# Recognition of a CheY-like response regulator by a helical minibinder

The surface covered by the binder is a largely nonpolar helical face, bordered by arginines on one side and by loops on another. It belongs to a response regulator from Pseudomonadota that contains a CheY-like receiver domain and a helix-turn-helix DNA-binding domain.

Target sequence: MSQVNYPIRILLVDDHIVVRAGYRRLIERQSHLQIVAEASNGEIGYQLYIQHQPDVIVMDLSMPGRGGITTIQRLSSRTNKARVLVFSMHEEPIFAEHALLAGASGYITKSSAPEVLVEAIERVAQGEMYLGNDIAQKLALHSVLNNASTGIKNLSTREFEVFRLLAEGLSTTDIAAQLAVSHKTIANYYSQIRQKLNVNNTAELIRLAIRHGIVKI

Starting binder, a three-helix protein of 67 residues: SMEALKRMVRRIIRALSVQEKREVLAEVREGIAAAEASGDDSEYQREIISLVKDAIAFLEEQIRAAQ

This is the structural model for those sequences.
Amino acid sequence: MSQVNYPIRILLVDDHIVVRAGYRRLIERQSHLQIVAEASNGEIGYQLYIQHQPDVIVMDLSMPGRGGITTIQRLSSRTNKARVLVFSMHEEPIFAEHALLAGASGYITKSSAPEVLVEAIERVAQGEMYLGNDIAQKLALHSVLNNASTGIKNLSTREFEVFRLLAEGLSTTDIAAQLAVSHKTIANYYSQIRQKLNVNNTAELIRLAIRHGIVKI
Amino acid sequence: SMEALKRMVRRIIRALSVQEKREVLAEVREGIAAAEASGDDSEYQREIISLVKDAIAFLEEQIRAAQ
Repeated sequence: MSQVNYPIRILLVDDHIVVRAGYRRLIERQSHLQIVAEASNGEIGYQLYIQHQPDVIVMDLSMPGRGGITTIQRLSSRTNKARVLVFSMHEEPIFAEHALLAGASGYITKSSAPEVLVEAIERVAQGEMYLGNDIAQKLALHSVLNNASTGIKNLSTREFEVFRLLAEGLSTTDIAAQLAVSHKTIANYYSQIRQKLNVNNTAELIRLAIRHGIVKI
Repeated sequence: SMEALKRMVRRIIRALSVQEKREVLAEVREGIAAAEASGDDSEYQREIISLVKDAIAFLEEQIRAAQ
């Protein structure tokens, strides 16, 4: 069995101050867990990862700016190989699929009990993949039923992020600013997304996102 | 959804000790004052402020009930 150095050093990335404040207290009740830094967005989270070298990064996906999934991809490309545990409001398996493809070491939902977060941190720190029971069941069912008719699974990480933001109603200008790319680059992503999803316009794109639970009415 | 997030936050708060509730209350009061002073008027920022205000009200209720 791998040996874990104690305390397990944690970076918490979430732009909801009450979530961070509450979970900091619950996590640090465990003498073997230590929050070494907190960030309100992925860009700051990336910088703090480099500075503090945490054992586990607990990361939300819903932050403005560069999305959490893109941040996972950046972290996973480093030689030190960050261990990212996603802690998300998104319960649909497609979000977990894209997070795992980007290099996440685990995925749990914010509807989970606080004890699940502590357990997930411990297992991810030991080098295990951790999936919340509900997400694991949905992923297994999704792979067995072979339901890839929409093409959402075929989107690249960046295409999926742009798709989500479009479906949430952000303008292409807002998306370009959030992702720090040109408007032309977003137009190219939009074109690629429409082609991959076989949709002709934004209304069809939004309808597809609603059908698959990516956007809730 | 916002309601699901509020429920999750309330579950966190219920799990805290009275002293931890007081500490969180002080921290989030400081944070919301800073957020309101920032001038960010986006829908996302308004949702964050709404969540924090709900949390403050619930923390105050929980602390009062424990006295």

Each candidate carried a mutation in the binder and was compared with the running best, initially the starting design. All structures and effects on binding described here were computed, and none has been tested by experiment.

1. Val52→Met lengthened a side chain in the binder's third helix that only grazed target Ile17. The modelled interface was essentially unchanged. Methionine did rest against Ile17, but the cost of ordering a flexible side chain may have offset the contact. The starting design remained the running best.

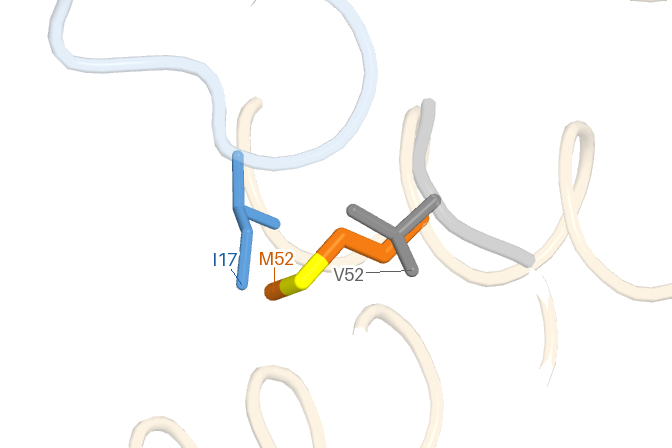
Val52→Met beside target Ile17, with the old side chain in gray, the new one in orange and the target residue in blue. The close-ups each come from a single predicted structure, whose polar contacts are dashed; some don't hold up in repeat predictions, and the text doesn't count them.

2. Glu23→Trp replaced a second-helix glutamate that formed a salt bridge with target Arg25. The mutation was predicted to destabilize the complex and was set aside. Tryptophan lay against Arg25, while binder Val24 and Glu27 lost their contacts with that arginine. An aromatic ring was apparently a poor exchange for the charge pairing and packing around it.

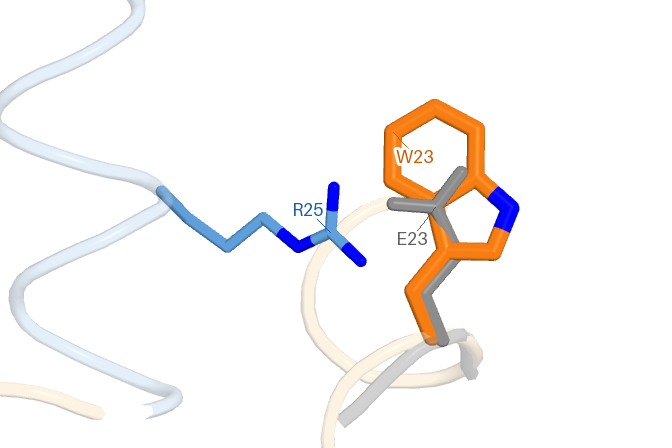
Glu23→Trp with target Arg25.

3. Ile48→Gln altered a third-helix residue that had no lasting contact with the target. The modelled interface improved, and this candidate became the running best. Glutamine formed a hydrogen bond to target His16, suggesting that its amide could use a polar partner unavailable to isoleucine.

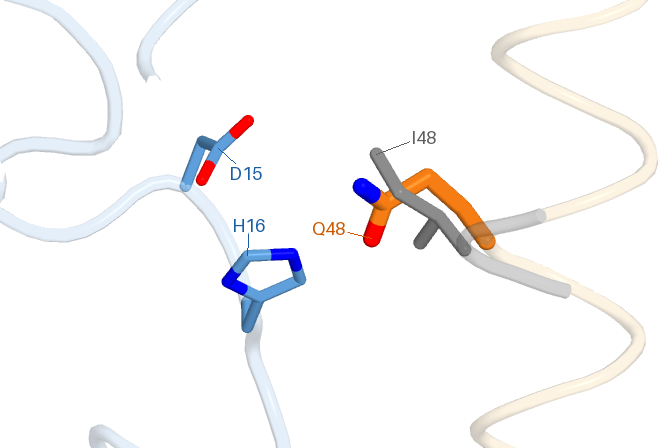
Ile48→Gln with target Asp15 and His16.

4. Ile12→Leu moved the branch point of a first-helix side chain lying against target Val19, Gly22 and Tyr23. This was predicted to stabilize the complex, and Leu12 joined Gln48 in the running best. Leucine kept those contacts and also reached target Leu26. Branching farther from the backbone probably suited the hollow at Gly22, which has no side chain.

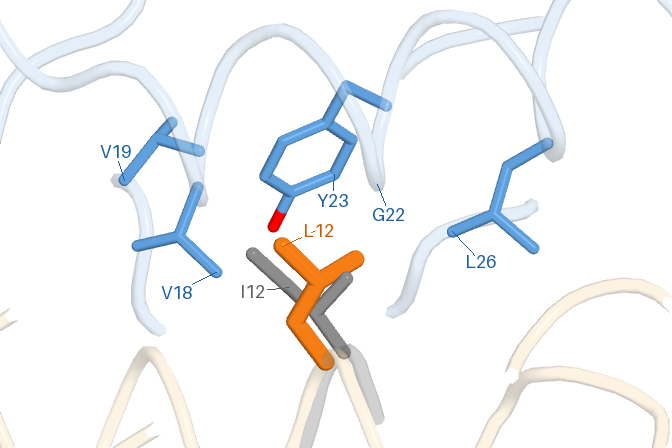
Ile12→Leu among target Val18, Val19, Gly22, Tyr23 and Leu26.

5. Ser1→Asp placed an acidic side chain at the binder's amino terminus, where serine brushed target Lys216. Predicted stability stayed about the same, and serine was retained. Aspartate found no consistent partner, perhaps because a chain end is too mobile to hold a salt bridge.

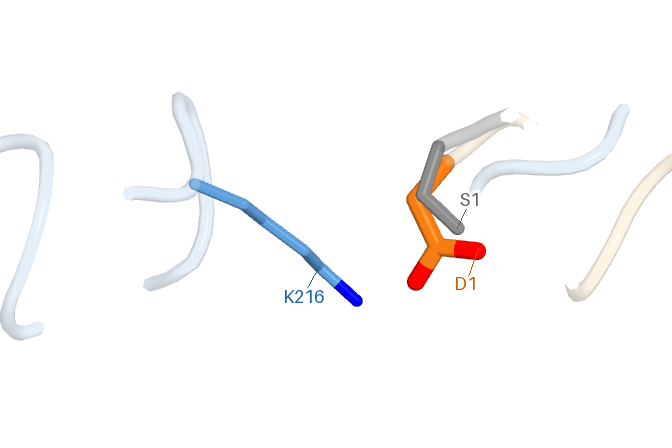
Ser1→Asp with target Lys216.

6. Val24→Gln changed a second-helix residue nestled against target Ala21 and Arg25. The modelled interface deteriorated sharply, so valine stayed. Glutamine still touched these residues and added a hydrogen bond to the backbone of target Val18. That bond probably could not repay the cost of fitting a longer, polar side chain between closely packed helices.

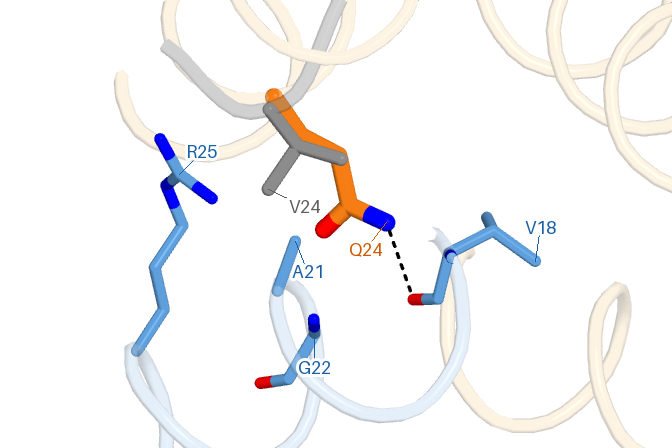
Val24→Gln with target Val18, Ala21, Gly22 and Arg25.

7. Glu20→Gly removed a second-helix side chain that lay along target Arg25 and formed a salt bridge with target Arg29. The complex was predicted to be less stable, and the candidate was dropped. Glycine scarcely reached Arg25; binder Ala15 also lost its backbone hydrogen bond to Arg29, and binder Val24 its contact with Arg25. The glutamate may have positioned these arginines for its neighbours, and glycine may also have loosened the helix.

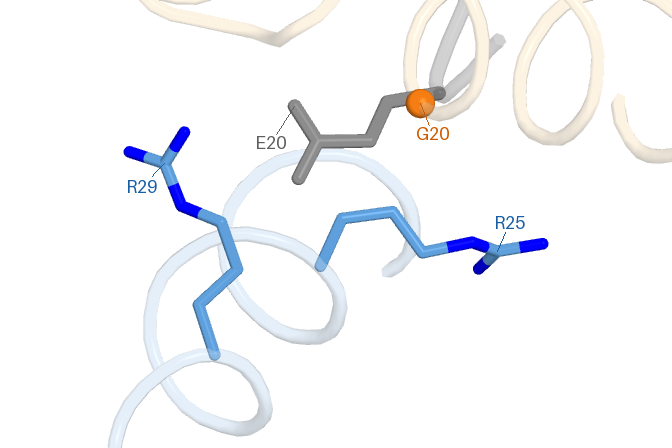
Glu20→Gly with target Arg25 and Arg29.

8. Leu12→Arg put a positive charge where leucine met target Val19, Gly22, Tyr23 and Leu26. A large destabilization was predicted, and leucine was kept. The binder could not be placed reliably, leaving the arginine's contacts uncertain. A long, charged side chain was probably difficult to bury in this nonpolar patch.

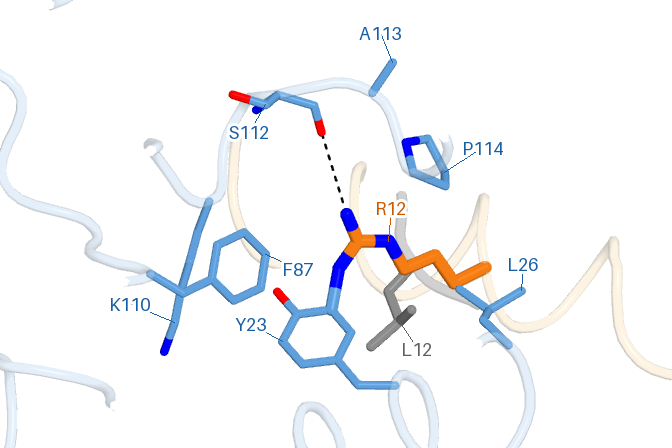
Leu12→Arg with target residues including Tyr23, Leu26, Phe87 and Lys110.

9. Leu12→Tyr exchanged the same leucine, seated over target Gly22 and its neighbours, for an aromatic residue. The modelled interface deteriorated greatly, and the mutation was discarded. No dependable binding arrangement emerged, so contacts could not explain the result. The rigid ring may have been too large, and its hydroxyl would have needed a partner if buried.

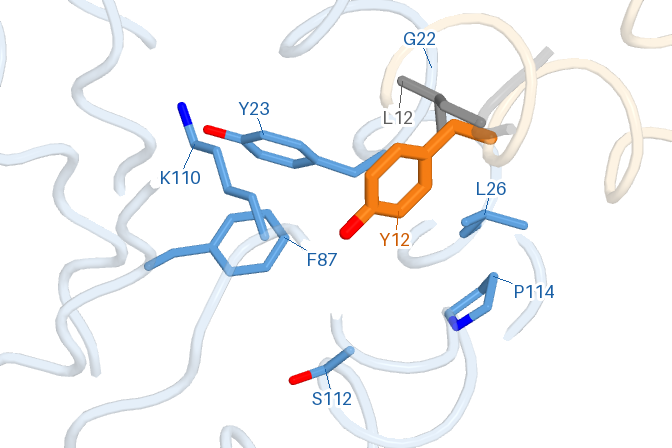
Leu12→Tyr with target residues including Gly22, Tyr23, Leu26 and Phe87.

10. Ala15→Leu enlarged a residue at the end of the first helix whose backbone was hydrogen-bonded to target Arg29. The modelled interface neither improved nor deteriorated appreciably, and alanine remained. Leucine preserved the bond and added contacts with target Leu26 and Pro114. These may have been too exposed to contribute much.

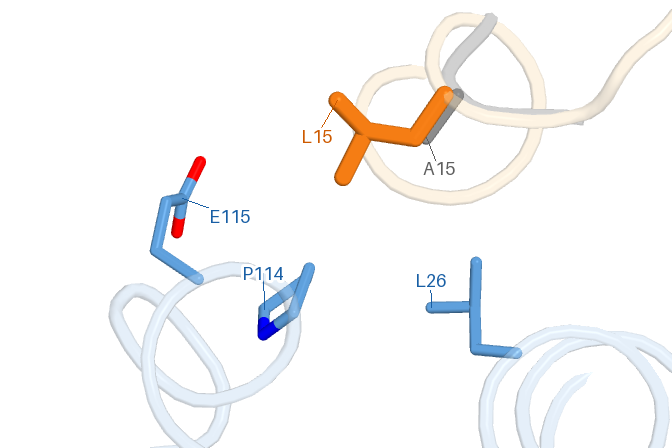
Ala15→Leu with target Leu26, Pro114 and Glu115.

11. Glu27→Leu removed a second-helix carboxylate paired with target Arg24 and Arg25. Little change in stability was predicted, and the running best stood. Leucine leaned on target Ile17, binder Arg11 gained a hydrogen bond to the backbone of target Ser111, and binder Val24 lost touch with Arg25. The gains plausibly balanced the losses.

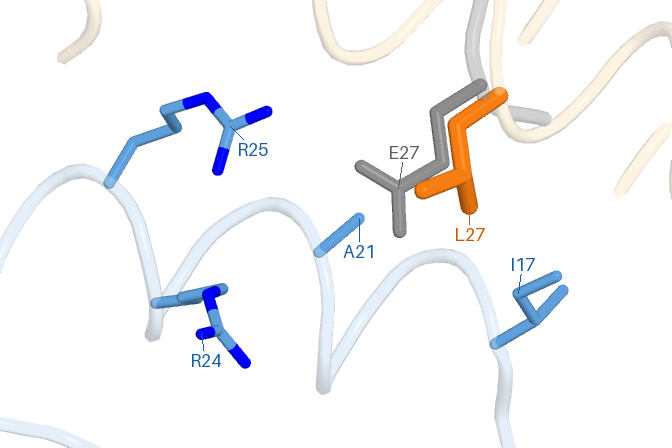
Glu27→Leu with target Ile17, Ala21, Arg24 and Arg25.

12. Leu12→Phe introduced a wholly nonpolar ring where leucine touched target Val19, Gly22, Tyr23 and Leu26. It was predicted to destabilize the complex severely and was not carried forward. Phenylalanine retained Tyr23 and Leu26 and reached target Phe87 and Pro114, but gave up Val19 and Gly22. Since arginine and tyrosine fared similarly, excess size seemed a likelier common cause than polarity alone.

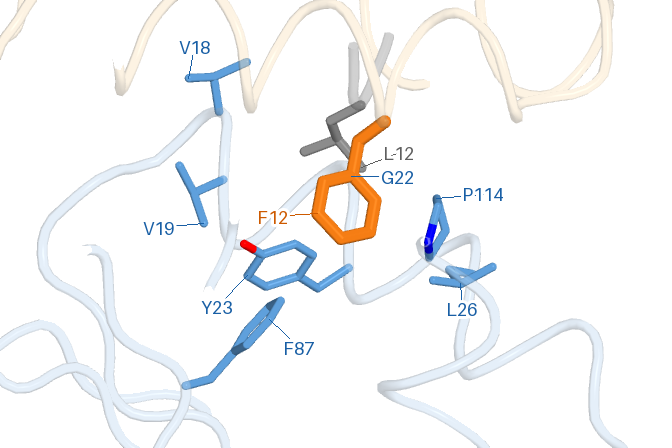
Leu12→Phe with target residues including Val19, Gly22, Tyr23, Leu26, Phe87 and Pro114.

13. Arg11→Thr shortened a first-helix residue that donated a hydrogen bond to the backbone of target Lys110 and rested on target Ser111. The modelled interface held about level, and arginine was retained. Threonine made no persistent target contact, which suggested that the arginine's hold on this loop added little overall.

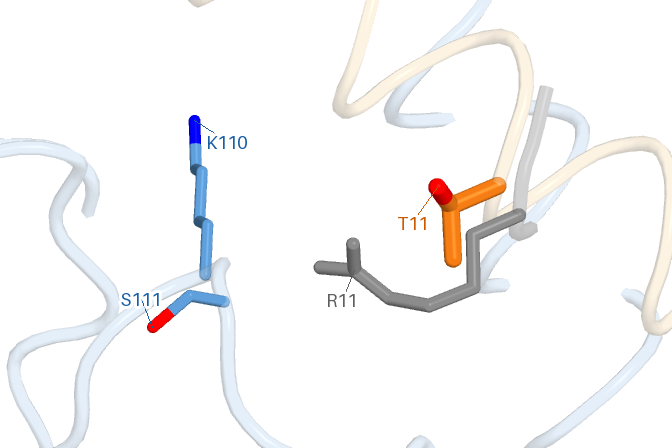
Arg11→Thr with target Lys110 and Ser111.

14. Tyr44→Ala removed a third-helix ring that covered target Pro64 and hydrogen-bonded through its hydroxyl to target Asp15. Predicted stability was much as before, leaving the running best in place. Alanine did not engage the target, but binder Gln48 gained a hydrogen bond to the backbone of target Ile17. Either this compensated, or the tyrosine had contributed little.

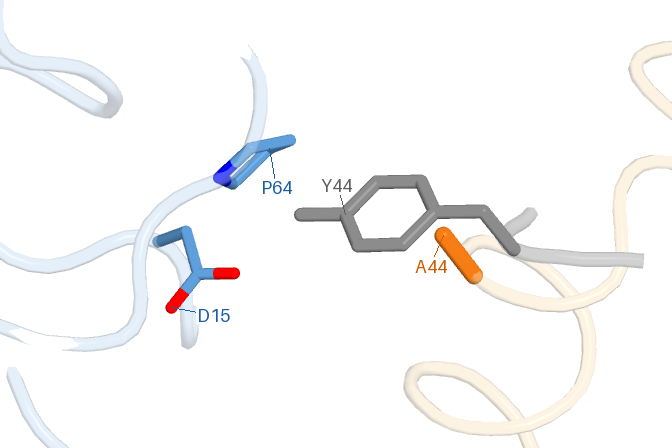
Tyr44→Ala with target Asp15 and Pro64.

15. Ser50→Asp added a charge at a third-helix position with no regular target partner. The computed effect was neutral, and the mutation was not adopted. Aspartate likewise stayed clear of the target, the likely reason it was tolerated. Elsewhere, binder Leu16 came against target Gly22 without evident benefit.

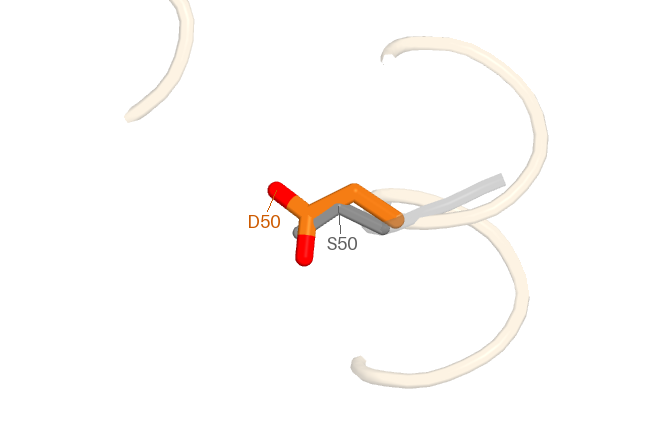
Ser50→Asp, with no target residue near enough to be drawn.

16. Leu5→Gln made a first-helix residue polar where it touched target His16 and Met89. The modelled interface was comparable to that of the running best, which was kept. Glutamine stayed against Met89 and hydrogen-bonded to His16, while binder Leu16 met target Gly22 and binder Val52 met target Ile17 and Val18. This partly polar site appeared to accept either kind of side chain.

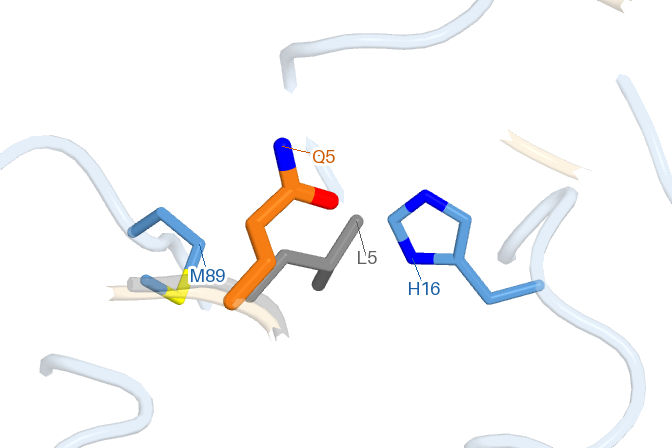
Leu5→Gln with target His16 and Met89.

The best design overall carried Ile12→Leu + Ile48→Gln. Its interface was modelled with confidence, and its complex was predicted to be far more stable than that of the starting design.

Final binder sequence: SMEALKRMVRRLIRALSVQEKREVLAEVREGIAAAEASGDDSEYQREQISLVKDAIAFLEEQIRAAQ

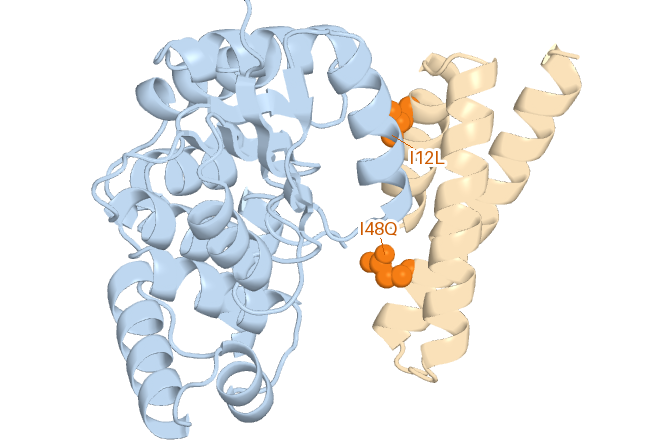
The whole final complex, with the target in pale blue, the binder in pale orange and the side chains from Ile12→Leu + Ile48→Gln as orange spheres.

The predictions favor closely fitted aliphatic side chains against the target helix spanning Val18 to Leu26. Binder position 12 preferred leucine to isoleucine, and position 24 strongly preferred valine to glutamine. Beside this core, they favor glutamates at binder positions 20 and 23, paired with target Arg29 and Arg25 respectively. Glutamine is preferred to isoleucine at position 48, although its hydrogen bond to target His16 did not persist in the final model and remains a tentative explanation.

Binder positions 1, 5, 11, 15, 27, 44, 50 and 52 each tolerated the replacement tried, and added contacts there brought no clear predicted gain. The changes to avoid, by these predictions, are aromatic or long charged residues at position 12, a longer polar residue at position 24, and loss of the carboxylates at positions 20 and 23.